Designing a nanobody against urease accessory protein UreE

The target was urease accessory protein UreE from Alphaproteobacteria, possibly a single domain of it: MLMIARILGASDDPDLHARLHAHEHADTREWVTLSRADLARRRMRVASDRGTEIAIALPRDTPLFDGAVLHLDAARAIVVRMEAEEWLRLRPRDTDAALRIGYHAGNLHWRARFEGDDLLVALERPRATYLDRLAAFLADGDIRLIGTGGDDETKTPARAGGRA

The starting nanobody, numbered sequentially along its chain, was: EVQLVESGGGLVQAGESLRLSCAASGSISSFNSIGWYRQPPGKQREGVAAIIGDLVTGYAESVKGRFAISKANAKNTVYLQMNSLRPEDTAVYYCKVTYGFREYWGQGTQVTVSS

Here is the predicted structure of the unmutated complex.
């Protein structure tokens, strides 16, 4: 159980950048994914995406925020990530299309998850940005876009990651 | 099964405008993509413009600012507005949609632009 009583800084802080970047490359950066409601809390027990158990007990004047660095040492970095509120749901035609779209999303560093045969991509930038990068897949019939616009299938999927 | 019928082609003089229509047998709001392609005489078929989801994209560089793709969901019809036509725009124009995982093509409509 890792005890967190303060925030070390923001993930975009120049003083932390080199160390956080090193953990990203070494695959030792861990995420604690929190909802918007969770960011208002100061005390909670959560788990990272790697299973590290964390007890947060912050002072009242210390808000949680997207990108908050909770822990940073030689072994790992643990950073808060806000849960995505909107997702793009992509249904591949077959296994070949699934592999190609999964690789494409990974190469573009998209936050993604899987539900059954579908790839869900978090909309962290304007939707058009993602559609433009998917245009060839959609035009060729390799993938199908499920529940575009106001359809319930594009709304918040079941939670993944970061808490106990 | 989706069926597509293009119309609106013909012979025009350079500088004139033409609007192509593509009538679809299915609801165009459910298509993954909608696009116009053209095949100039003796050349490979090339993309002209597309609607991907709700994004208008894919304009060929040679048509940017002159052509506009649009759709009318209530009429199940896709349009290509072609302004300031040039002789090099002479081609057979095809409507293509992708629905589910399959591509569907129209029969094509001839556009001929004389100098």

Every structure and every shift in binding described here was computed from predicted interfaces, and none was measured.

Round 1. Together, I52S, T57P, K96R and F101L were predicted to bind far worse than the starting design. In the binder's CDR2, I52 had rested against target A135 and L138, and T57 had hydrogen-bonded to target D132. In CDR3, K96 had bonded to the backbone of target A139, while F101 had covered target residues 91 to 93 and 142 to 144. The variant could not be placed reliably, and no single change could be blamed.

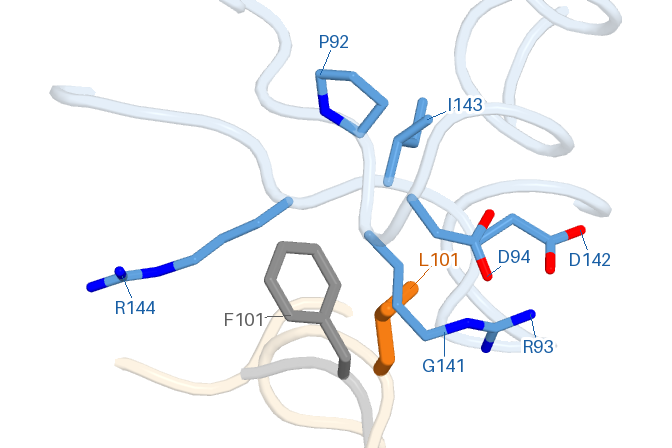
F101L, overlaid on the earlier pose, with the old side chain gray, the new one orange and target residues including P92, R93 and R144 blue. Only one of the repeated predictions is pictured each time, with dashes for its possible hydrogen bonds; only those that persist from model to model count as bonds in the text.

Round 2. L55R, in CDR2, scored below the starting design. The leucine had lain against L131 and D132 on a target helix, and the arginine variant had no dependable pose. Repulsion from nearby target R127 was one possible cause.

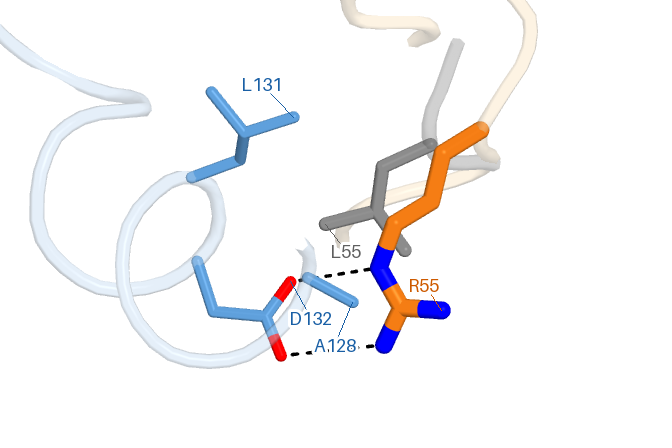
L55R beside target A128, L131 and D132.

Round 3. F101Q brought a large predicted loss. The phenylalanine ring had spanned target R91, P92, R93, D142, I143 and R144, whereas with glutamine no convincing complex emerged. A flexible, polar side chain was probably a poor substitute for a broad, flat ring on this patch.

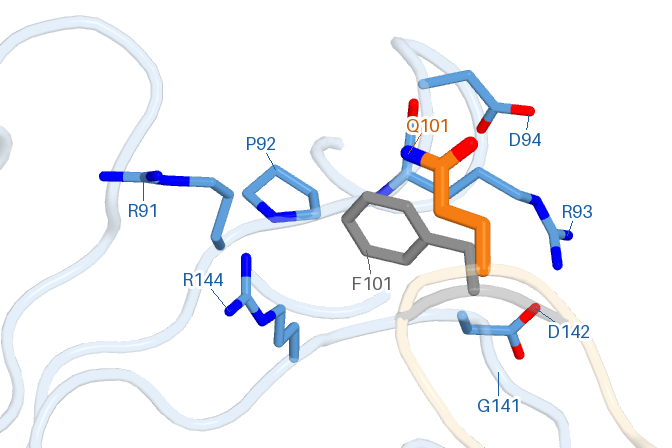
F101Q, overlaid on the earlier pose, near target R91, P92, R93 and R144.

Round 4. The combination of N32P, L55F, F101Y and E103N underperformed the incumbent in silico by a wide margin. Binder N32, in CDR1, had hydrogen-bonded to the backbone of target I143 and touched R144, while binder E103 had sat near the like charge of target D140. The other changes altered the residues lying on the helix and on the patch around target P92. Without a trustworthy pose or separate tests, their effects could not be untangled.

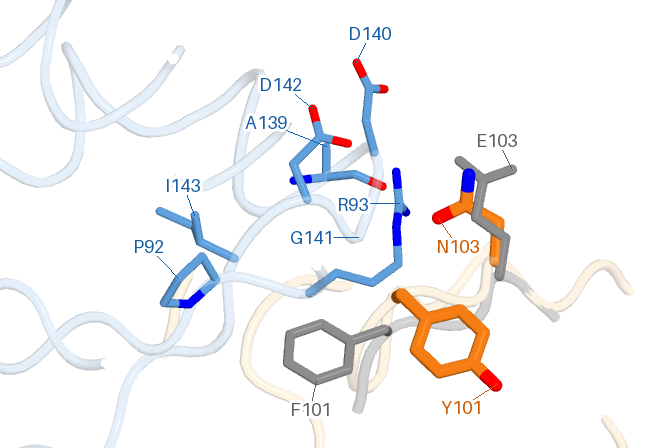
F101Y and E103N, overlaid on the earlier pose, near target P92, R93, D140 and I143.

Round 5. With K96L alone, the nanobody was predicted to bind much more weakly, so the starting design remained the incumbent. Lysine had made a hydrogen bond to the backbone of target A139, which a leucine side chain cannot do. The variant's placement was uncertain, but the result suggested that this bond was an important anchor.

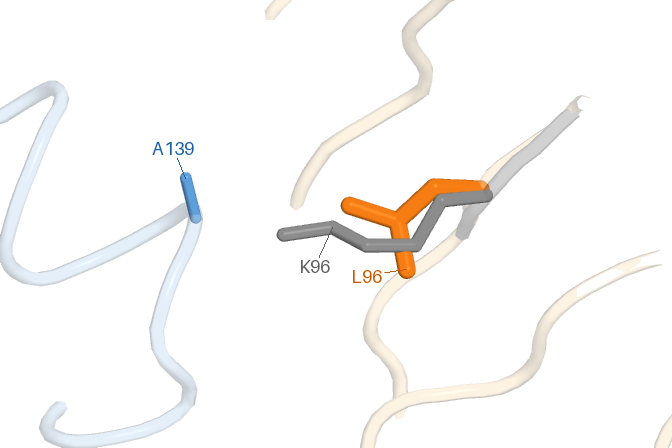
K96L, overlaid on the earlier pose, next to target A139.

Round 6. L55E outperformed the starting design in silico and became the incumbent. Where leucine had touched target L131 and D132, glutamate kept L131 and lay along R127, forming a salt bridge with it. Charge complementarity would explain both this gain and the loss with arginine. Elsewhere, binder V56 settled against target A128 and D132, binder T57 lost its bond to D132, and binder N32 traded contact with target R144 for L138.

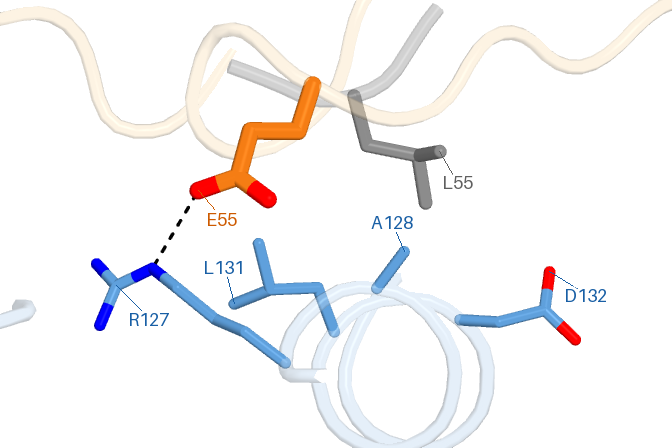
L55E among target R127, A128, L131 and D132.

Round 7. S33H, in CDR1, scored far below the new incumbent. The small serine had fitted against target A139, and with histidine no reliable arrangement was found. The likeliest reading was that a ring needed more room than the helix left there.

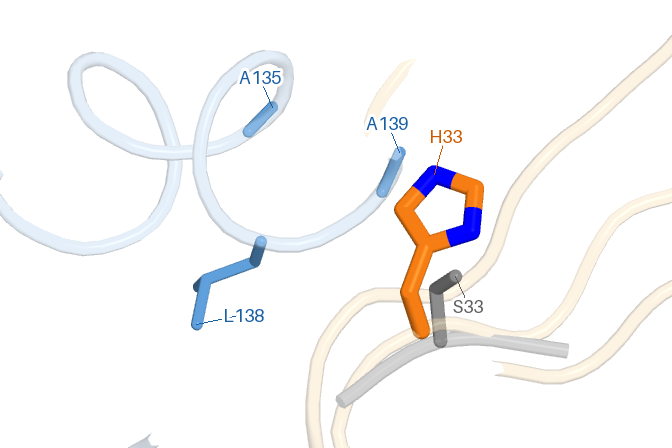
S33H, overlaid on the earlier pose, facing target A135, L138 and A139.

Round 8. G58K, in CDR2, gave a predicted gain and was carried forward with L55E. Glycine had made no lasting contact with the target. Lysine reached target D132 to form a salt bridge and also leaned on A135. The benefit seemed to come from giving a charged partner to the aspartate that had lost its bond to binder T57.

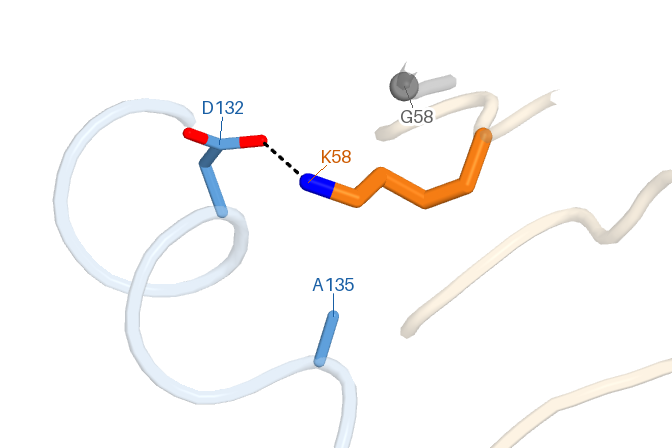
G58K with target D132 and A135.

Round 9. F101Y on its own scored about level with the incumbent and was not kept. Tyrosine preserved most of the ring's contacts, at target P92, R93, I143 and R144, and added hydrogen bonds to the backbones of R91 and P92. Those bonds may only have repaid the cost of taking a hydroxyl out of water. Set beside F101Q, this pointed to the aromatic ring as the feature that mattered.

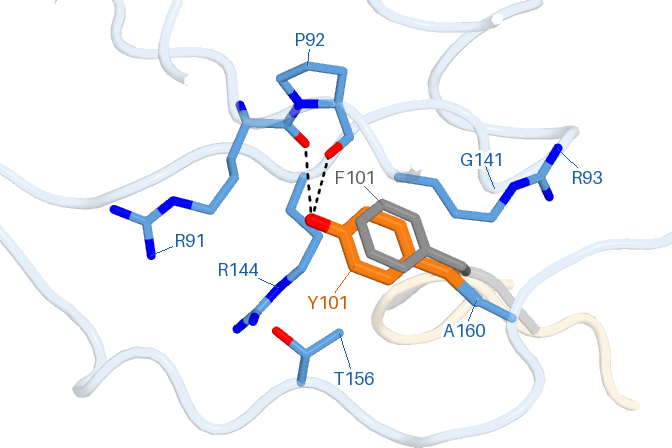
F101Y near target R91, P92, R93 and R144.

Round 10. E55A was predicted to bind worse, and glutamate stayed. Alanine gave up the salt bridge and the close contact with target R127, and it only grazed L131. This supported the idea that the position benefited from both reach and negative charge.

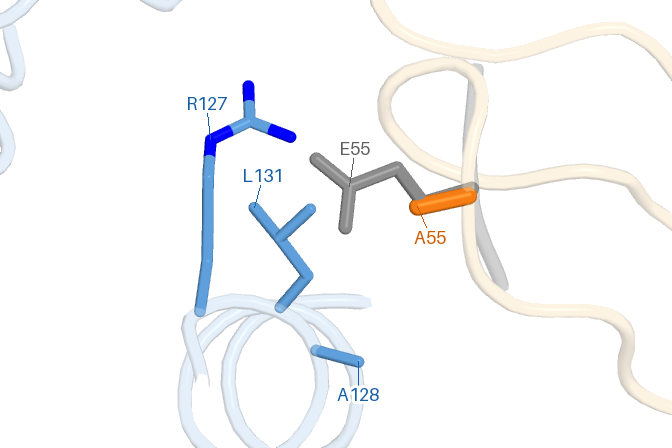
E55A opposite target R127, A128 and L131.

Round 11. S33G underperformed the incumbent in silico. Glycine lost serine's contact with target A139, and binder N32 lost a hydrogen bond to the backbone of target L138, although binder E103 now touched target D140. With histidine apparently too large and glycine too slight, position 33 seemed to call for a small side chain.

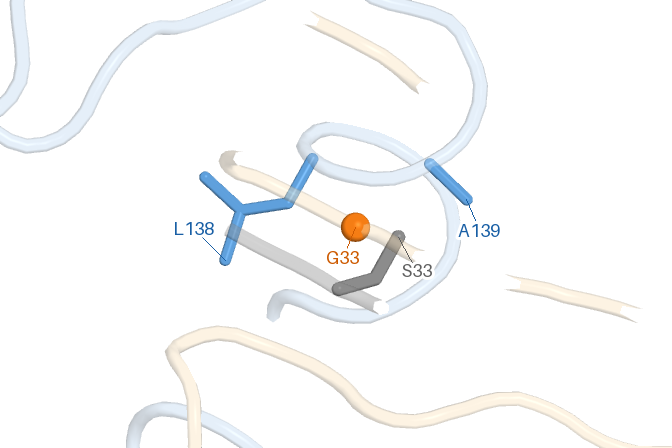
S33G beside target L138 and A139.

Round 12. A variant carrying N32D, S33A, G100N and F101Y was predicted to bind more tightly and took over as the incumbent. Binder N32 had bonded to the backbones of target L138 and I143. Aspartate bonded instead to the backbone of L145, stayed against L138 and met R144, whose positive charge may have suited it. Binder A33 retained the contact with target A139. In CDR3, G100 had brushed target G141, I143 and R144, while N100 brushed only R144. Binder Y101 kept the ring's contacts and added a bond to the backbone of target R91. Tyrosine alone had been neutral and the others were never isolated, so the credit went to the set.

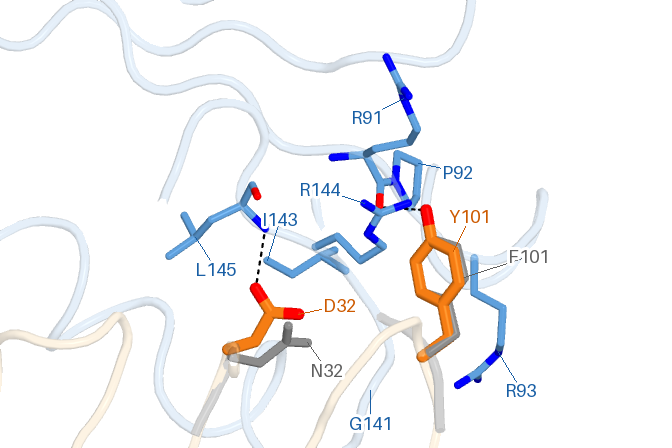
F101Y and N32D with target R91, P92, R93, I143, R144 and L145.

Round 13. S30G, in CDR1, produced neither a clear predicted gain nor a loss, and the incumbent stood. Neither serine nor glycine held a steady contact with the target, which probably explained the indifference.

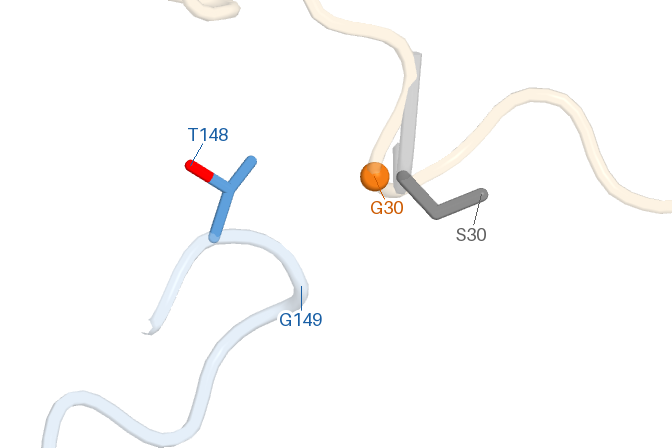
S30G near target T148 and G149.

Round 14. S29H, also in CDR1, was predicted to bind about as well as the incumbent and was set aside. Serine had only skimmed T148 in a target loop, and histidine found no stable partner. That faint contact appeared to be worth little.

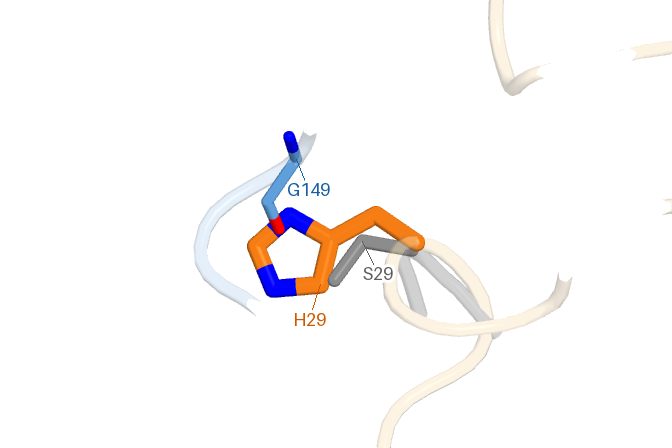
S29H near target G149.

Round 15. Y99A, in CDR3, roughly matched the incumbent in silico and was not adopted. Neither side chain engaged the target consistently, though binder Y101 picked up a contact with target G141. Unlike the ring at position 101, this one seemed dispensable for the interface.

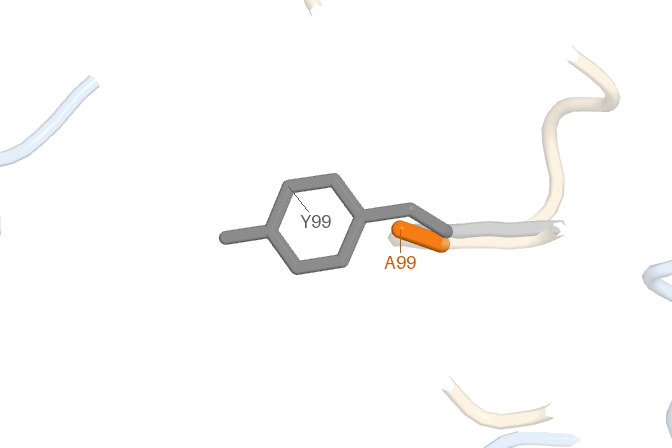
Y99A, with no target residue close enough to be drawn.

The best design was the one from round 12, carrying N32D, S33A, L55E, G58K, G100N and F101Y. It was predicted to bind far better than the start, with moderate confidence in the modelled interface. Its sequence was: EVQLVESGGGLVQAGESLRLSCAASGSISSFDAIGWYRQPPGKQREGVAAIIGDEVTKYAESVKGRFAISKANAKNTVYLQMNSLRPEDTAVYYCKVTYNYREYWGQGTQVTVSS

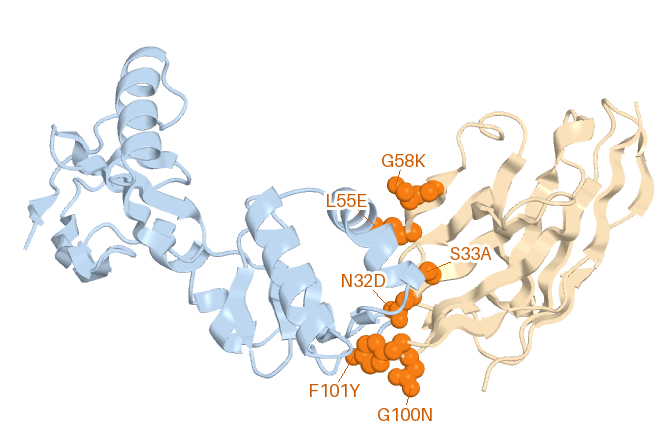
The whole final complex, with the target pale blue, the binder pale orange and the side chains that differ from the start as orange spheres.

Along the target's helical face, the predictions favored complementary charges around a nonpolar contact: glutamate at binder 55 for target R127, lysine at binder 58 for target D132, and binder I52 and V56 covering target A128, L131, A135 and L138. At target A139, they favored hydrogen bonds to the backbone from binder K96 and T98, along with a small serine or alanine at binder 33. On the neighboring strands and loops, they favored phenylalanine or tyrosine at binder 101, with asparagine or aspartate at binder 32 bonding to the target backbone.

The binder choices to avoid, by these predictions, were glutamine in place of the ring at 101, leucine at 96, histidine or glycine at 33, and arginine or alanine at 55. Binder positions 29, 30 and 99 made little contact and tolerated the changes tried there.